This site asks a binder to cover greasy side chains while also satisfying the charged and polar ones around them. It belongs to a heavy-metal-associated domain-containing protein from Micromonosporaceae, and it combines a helix bearing valine, leucine and aspartate with a nearby strand and loop bearing histidine, serine and arginine. The binder was an antibody Fv, numbered here sequentially along each chain. All structures were modelled, and each mutation's effect was inferred from those predictions rather than measured.

Target sequence: MHEAVTYHLIVSGLSGVLDAVSVNDTLQGLPGVHHAHTSARTGRCVVDADPTTCDPQQLATALTIAGYPTEVEHP

Starting Fv: VH: EVKLLESGGGLVKPGGSLKLSCTASGISLGTKATSWVRQIPEKRLEWVASISTGDSTNYPDSVAGRFTISRDNVRNILYLQMSSLRSEDTALYYCARIDSLAYWGQGTLVTVSS VL: DIVMTQAAFSNPVTLGTSASISCRSTKSLADYDGDIDLYWYLQKPGQSPQLLIYQNSKRASGVPNRFSSSGSGTDFTLRISRVEAEDVGVYYCAQAYTFPITFGGGTKLEIK

Here is the predicted structure of the unmutated complex.
Amino acid sequence: MHEAVTYHLIVSGLSGVLDAVSVNDTLQGLPGVHHAHTSARTGRCVVDADPTTCDPQQLATALTIAGYPTEVEHP
Amino acid sequence: EVKLLESGGGLVKPGGSLKLSCTASGISLGTKATSWVRQIPEKRLEWVASISTGDSTNYPDSVAGRFTISRDNVRNILYLQMSSLRSEDTALYYCARIDSLAYWGQGTLVTVSS
Amino acid sequence: DIVMTQAAFSNPVTLGTSASISCRSTKSLADYDGDIDLYWYLQKPGQSPQLLIYQNSKRASGVPNRFSSSGSGTDFTLRISRVEAEDVGVYYCAQAYTFPITFGGGTKLEIK
């Protein structure tokens, strides 16, 4: 089992808690993501992931395509 | 000021279909996530669908594959297309925002009975 | 799924005194930033639910400061100081930590 790493993202376009939960659900459906949680208040998103399968820029791109402009924070 | 008004409820047989509408005024539905929540009279509330600002949709297992939420941002109307209806779907259906800017409609009654 | 549990009735209270309503979740609702995705709604007789508290600590617009919520993790309490006759109704907790969004069974506030 590879050790998980933590990625940090900044998510825009959140208008409330249901958008934040939708972002988490989207990320958790992607390969290599173990857990994701997004603050509706700040847009900070914390992703626990397998770094051999999952790249933080790919996560940001997936969310941006899903309608939530997203950037990698603190790579 | 802000009003959500549900319509389209009624009596339908098991296996049937029904489309609910929610007309919004005073707010734009496209700017925030919006949900359908149902309530069996004098009993618990159950979330049944949400559509996010980014148009992602989510459903609980109890209705997944049978219900479809959609939104017309030009007409400012939220929809719930229900199919393969069962007796346990009988409830008062609310159009709602359940976040910090919460608004709930008055509800529209759906009765599923032979 | 996260199950939210409430007692169906509160202890009856005298007008002008305090009431407490409890809610428990089967999983922690605390996020990485320390926000708690716990919500309280009031359904007055014959009305739709209305939001009282969001994220366990924030009062919705127009909600008086005699309503407050406390707790962490899995145990939460809505406190109502100086209960008024208009506070009668059923109080629901809900979580928005993960899908499916789930509600408690509701607690009816009774006035003695």

Each round was built on, and compared with, the best design up to that point, called the baseline.

## Round 1

Heavy-chain Ile98, in CDR-H3, lay against the target's Leu18 and was mutated to Tyr. The variant's predicted hold on the target was weaker, so the baseline stayed. Tyrosine still touched Leu18, and the contacts leave the loss unexplained, though a large ring may fit there less well than a compact aliphatic group.

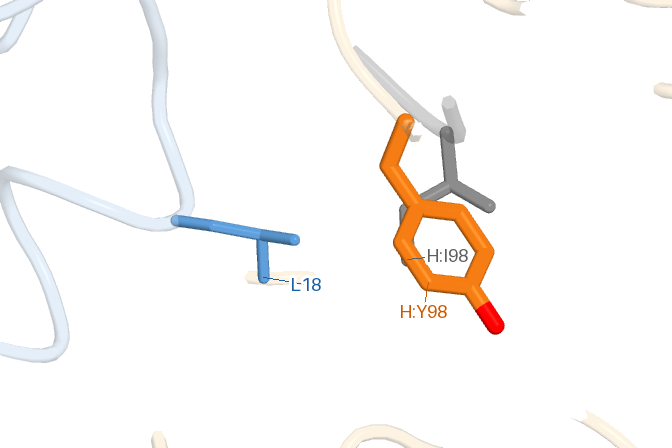
Heavy-chain Ile98 to Tyr beside target Leu18, with the old side chain in gray, the new one in orange and the target in blue. Each close-up shows one of several predicted models, with close polar atoms joined by dashes; the discussion ignores those that don't recur across predictions.

## Round 2

Light-chain Phe99, in CDR-L3, covered target Val21 and Asp25 and was mutated to Ser. With serine in the sequence, predicted affinity was about the same, and the mutation was not kept. Serine gave up Val21 but hydrogen-bonded to Asp25. Heavy-chain Asn58 gained a bond to target Ser22, while heavy-chain Thr31 and Lys32 lost theirs to target Ser15, so gains and losses may have cancelled.

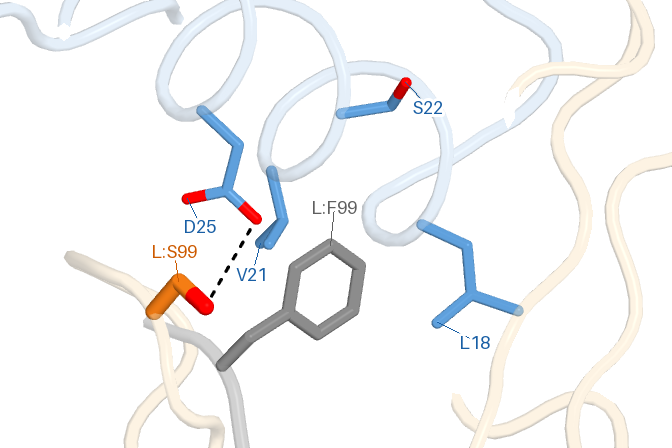
Light-chain Phe99 to Ser, with target Leu18, Val21, Ser22 and Asp25.

## Round 3

Heavy-chain Ser52, in CDR-H2, was hydrogen-bonded to target Tyr68 and was mutated to Val. This appeared beneficial to predicted binding, and the variant became the baseline. Valine lost the bond but settled against target Leu18 and Ser22. Covering the leucine with a nonpolar group was probably worth more than the hydroxyl's interaction.

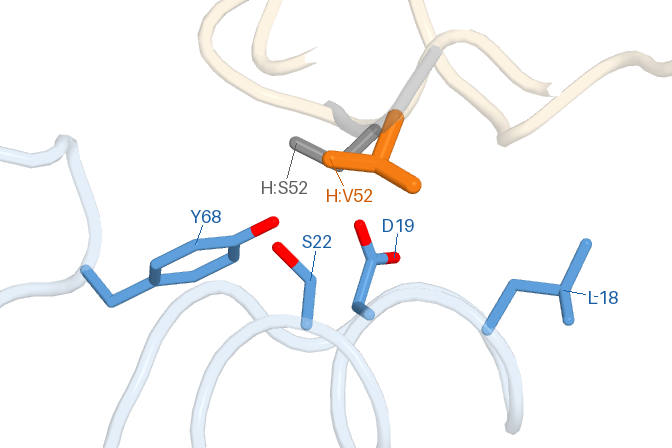
Heavy-chain Ser52 to Val, with target Leu18, Asp19, Ser22 and Tyr68.

## Round 4

Light-chain Thr98, in CDR-L3, only grazed target Val21 and was mutated to Phe. For modelled binding, this was detrimental, and it was dropped. The ring reached target His35, but light-chain Asp33 lost some contact with target Ser39. Accommodating the bulk may have disturbed the neighbouring CDR-L1.

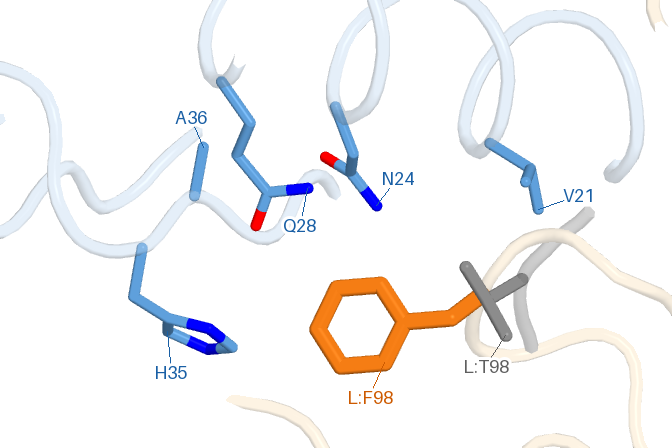
Light-chain Thr98 to Phe, with target Val21, Asn24, Gln28 and His35.

## Round 5

Heavy-chain Thr53, in CDR-H2, was mutated to Trp. Its hydroxyl had bonded to target Ser15 and Asp19, and its backbone to Asp19 and Tyr68. Following the mutation, the Fv was predicted to bind much more weakly, so threonine stayed. Tryptophan leaned on target Gly67 and Tyr68, but only the backbone bond to Asp19 survived. The added surface apparently could not replace a small, well-placed hydroxyl.

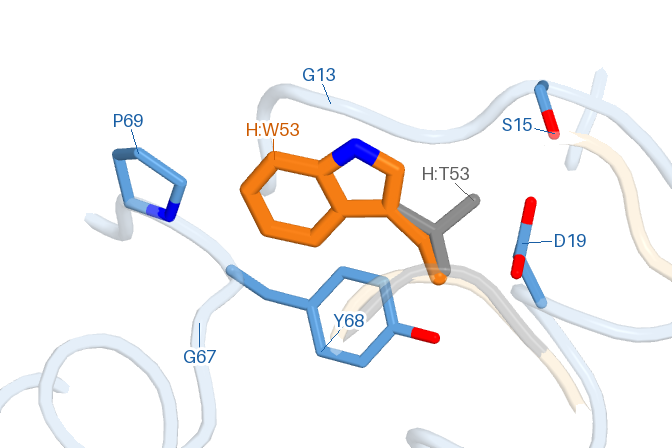
Heavy-chain Thr53 to Trp, with target Ser15, Asp19, Gly67 and Tyr68.

## Round 6

Heavy-chain Val52, resting on target Leu18 and Ser22, was mutated to Thr. The variant's computed hold was weaker, and valine was retained. Threonine touched target Asp19 instead, and heavy-chain Thr53 lost both its bonds to that aspartate. Since valine and threonine are nearly the same shape, polarity was the likely problem.

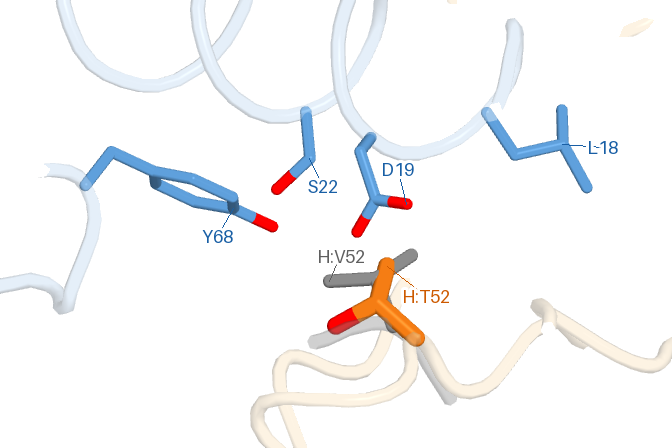
Heavy-chain Val52 to Thr, with target Leu18, Asp19, Ser22 and Tyr68.

## Round 7

Two CDR-L3 mutations came together: light-chain Tyr97 to Phe and Phe99 to Gly. The tyrosine had touched target His37, and the phenylalanine Val21, Ser22 and Asp25. With both in place, expected affinity was lower, and neither was kept. Phe97 stayed against His37 and added a backbone hydrogen bond to it, whereas Gly99 hardly reached the helix. Losing that side chain is a plausible cause, but the two effects could not be separated.

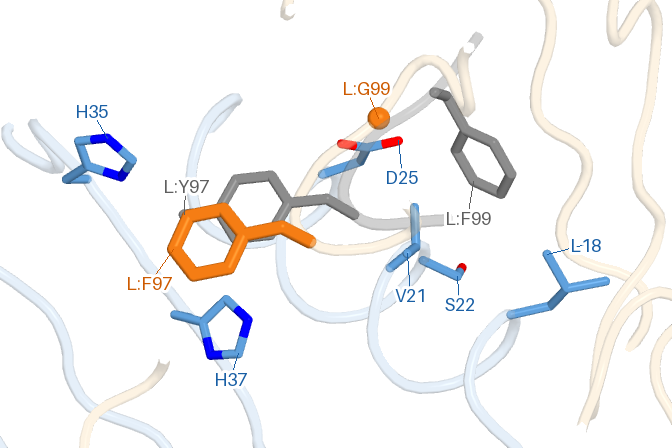
Light-chain Tyr97 to Phe and Phe99 to Gly, with target Val21, Ser22, Asp25 and His37.

## Round 8

Heavy-chain Val52 to Thr was paired with light-chain Thr98 to Glu. The valine had contacted target Leu18 and Ser22, while Thr98 had skimmed Val21. The pair appeared detrimental to predicted binding and was discarded. Both new side chains made only marginal contact. Thr52 alone had been unfavourable in round 6 and could account for the result, leaving the glutamate's effect uncertain.

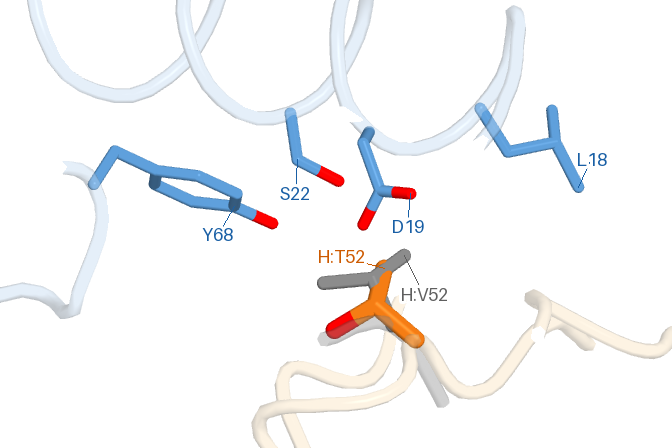
Heavy-chain Val52 to Thr, with target Leu18, Asp19, Ser22 and Tyr68.

## Round 9

Light-chain Tyr32 to Phe, in CDR-L1, was combined with light-chain Phe99 to Leu. The tyrosine had touched target Val46, and the phenylalanine Val21, Ser22 and Asp25. For predicted binding, the combination was beneficial, and both mutations entered the baseline.

Phe32 spread across target His37, Ser39, Arg44 and Val46, while Leu99 still covered Val21 and Asp25. New hydrogen bonds joined heavy-chain Asn58 to target Ser22 and the backbone of light-chain Asp33 to target Arg41. Removing the hydroxyl may have let the ring sit closer to the strands, although neither mutation was tested alone.

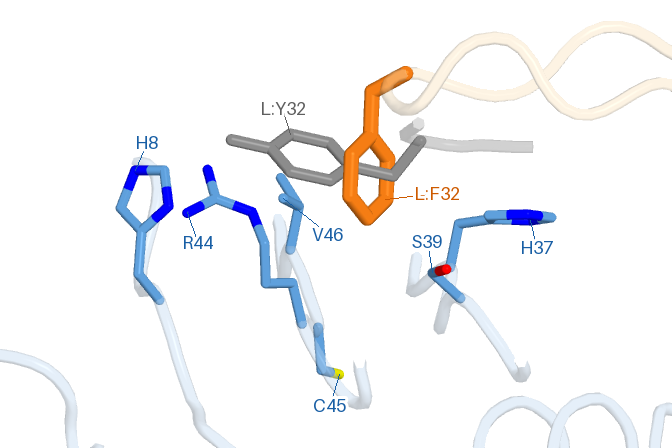
Light-chain Tyr32 to Phe, with target His37, Ser39, Arg44 and Val46.

## Round 10

Light-chain Asp37, in CDR-L1, sat just within reach of target Val17 and was mutated to Gln. Afterwards, the Fv was predicted to bind about as strongly as before, and the baseline stood. Glutamine made fuller contact with Val17, but light-chain Asp33 lost its salt bridge to target Arg44, perhaps offsetting the gain.

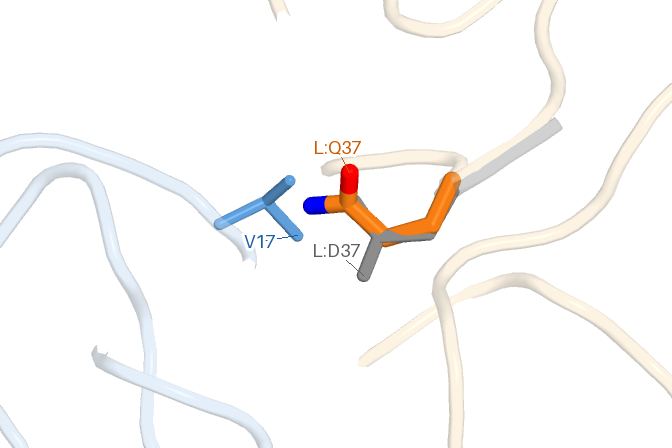
Light-chain Asp37 to Gln, beside target Val17.

## Round 11

Heavy-chain Thr53 to His accompanied light-chain Ala96 to Trp, in CDR-L3. The threonine had bonded to target Ser15 and Asp19, and the alanine had touched Val17. This variant's modelled hold was far weaker, and neither mutation went forward.

His53 bonded to the backbone of target Gly67 but lost the side-chain bonds to Ser15 and Asp19, echoing round 5. Trp96 reached target Val17 and Leu18, though it may have crowded them. Either mutation, or both, could have been responsible.

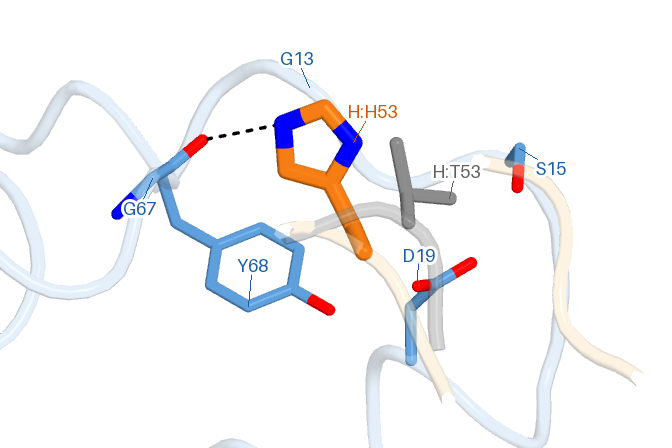
Heavy-chain Thr53 to His, with target Ser15, Asp19, Gly67 and Tyr68.

## Round 12

Light-chain Ala96, touching only target Val17, was mutated to Ile. Once isoleucine was in the sequence, predicted affinity was higher, and this became the baseline. The branched side chain met target Val17, Leu18 and Val21 together, probably filling a hydrophobic space that alanine's methyl group had left open.

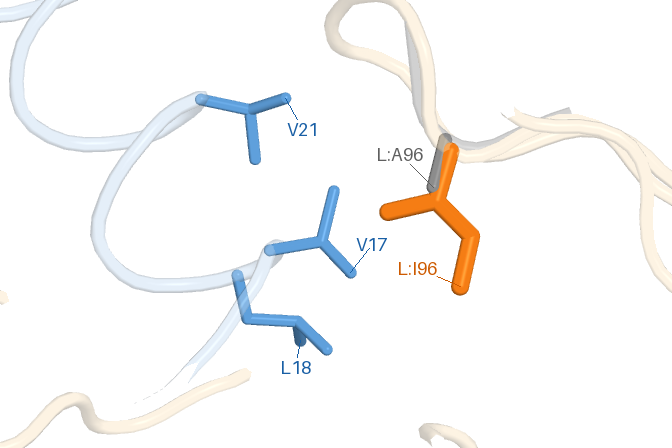
Light-chain Ala96 to Ile, with target Val17, Leu18 and Val21.

## Round 13

Heavy-chain Gly54, in CDR-H2, brushed target Ala66 and Tyr68 and was mutated to Ala. The mutation appeared largely inconsequential for computed binding and was not adopted. Alanine nestled against target Gly67 and Tyr68, suggesting that this edge had room for a methyl group but gained little from it.

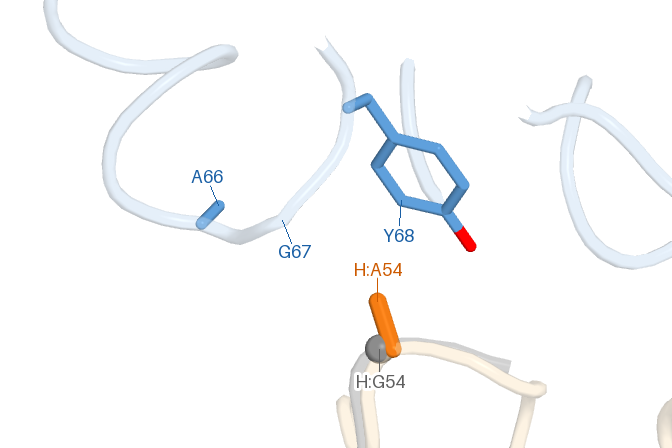
Heavy-chain Gly54 to Ala, with target Ala66, Gly67 and Tyr68.

## Round 14

Light-chain Ile96, spanning target Val17, Leu18 and Val21, was mutated to Thr. For predicted binding, this was strongly detrimental, so isoleucine remained. Threonine reached only Val17, and heavy-chain Asp99 loosened its contact with that same valine. A shorter side chain carrying a hydroxyl probably left the greasy patch poorly covered.

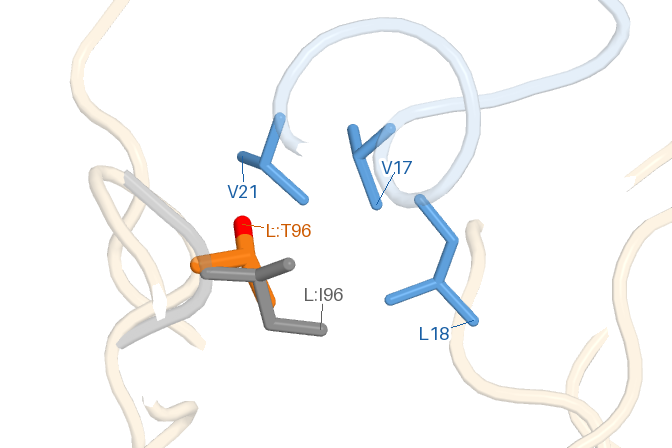
Light-chain Ile96 to Thr, with target Val17, Leu18 and Val21.

## Round 15

Light-chain Phe32 to Thr came with light-chain Leu99 to Val. The ring had covered target His37, Ser39, Arg44 and Val46, and the leucine Val21 and Asp25. Following these mutations, the Fv was expected to bind more weakly, and both were set aside.

Thr32 scarcely reached Val46, Val99 kept only Val21, and the salt bridge between light-chain Asp33 and target Arg44 disappeared. Reduced coverage probably contributed, though each mutation's share is unknown.

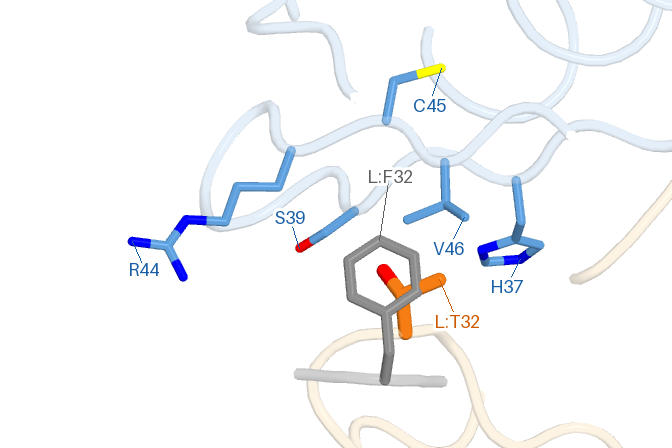
Light-chain Phe32 to Thr, with target His37, Ser39, Arg44 and Val46.

## Round 16

In CDR-L1, light-chain Asp31 to Thr was paired with Asp33 to His. Asp31 had touched target His37, while Asp33 had hydrogen-bonded to Ser39, Arg41 and Thr42 and formed a salt bridge with Arg44. The variant's predicted hold was much weaker, and the baseline was unchanged.

Thr31 kept the His37 contact. His33 bonded to the target backbone at His37, Ser39 and Arg44, but the salt bridge was gone. Removing two negative charges near the target's arginines is a likely explanation, although neither mutation was isolated.

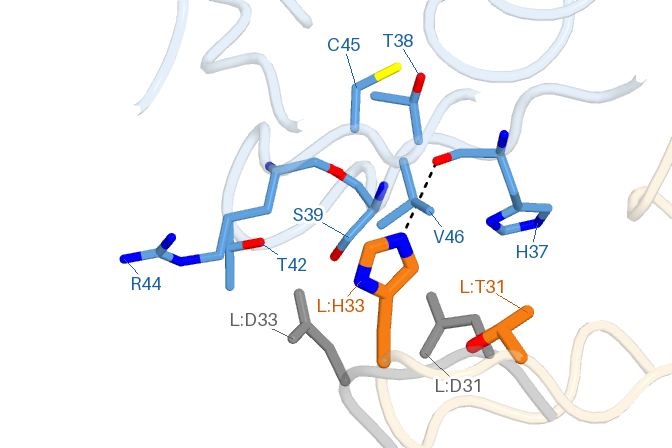
Light-chain Asp31 to Thr and Asp33 to His, with target His37, Ser39, Thr42 and Arg44.

## The resulting design

The best design came from round 12 and carried heavy-chain Ser52 to Val with light-chain Tyr32 to Phe, Ala96 to Ile and Phe99 to Leu. Its interface was modelled with confidence, and its predicted binding was far better than that of the starting Fv.

Final Fv: VH: EVKLLESGGGLVKPGGSLKLSCTASGISLGTKATSWVRQIPEKRLEWVASIVTGDSTNYPDSVAGRFTISRDNVRNILYLQMSSLRSEDTALYYCARIDSLAYWGQGTLVTVSS VL: DIVMTQAAFSNPVTLGTSASISCRSTKSLADFDGDIDLYWYLQKPGQSPQLLIYQNSKRASGVPNRFSSSGSGTDFTLRISRVEAEDVGVYYCAQIYTLPITFGGGTKLEIK

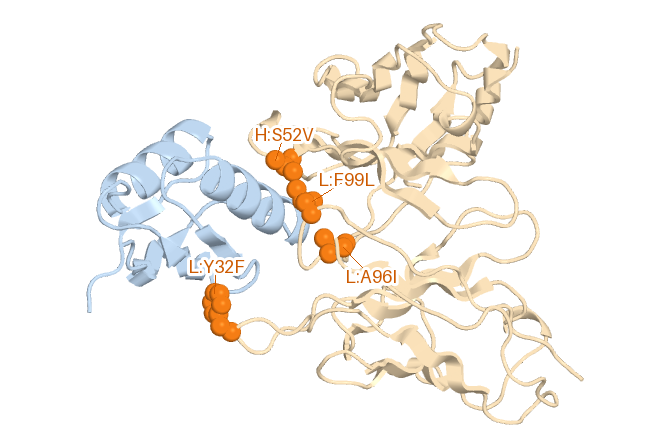
The whole final complex, with the target in pale blue, the binder in pale orange and the side chains that differ from the start as orange spheres.

The predictions favoured medium-sized aliphatic side chains around target Val17, Leu18 and Val21: Val at heavy-chain 52, and Ile at heavy-chain 98 and light-chain 96. Light-chain 99 was more tolerant, with Leu retained and Ser comparable to Phe. Against the target's strands, the preferred design placed Phe at light-chain 32, though the evidence came from paired mutations.

Around this core, the models favoured keeping precise polar partners. These were the hydroxyl of heavy-chain Thr53 for target Asp19, and the carboxylate of light-chain Asp33 for target Ser39, Thr42 and Arg44. Heavy-chain Asn58 and light-chain Asp35, never mutated, served the target's Ser22 and Asp25, and its Arg41, respectively.

The predictions argued against Thr at heavy-chain 52 or light-chain 96, against bulky rings at heavy-chain 53 or at position 98 of either chain, and against removing the CDR-L1 aspartates 31 and 33 together.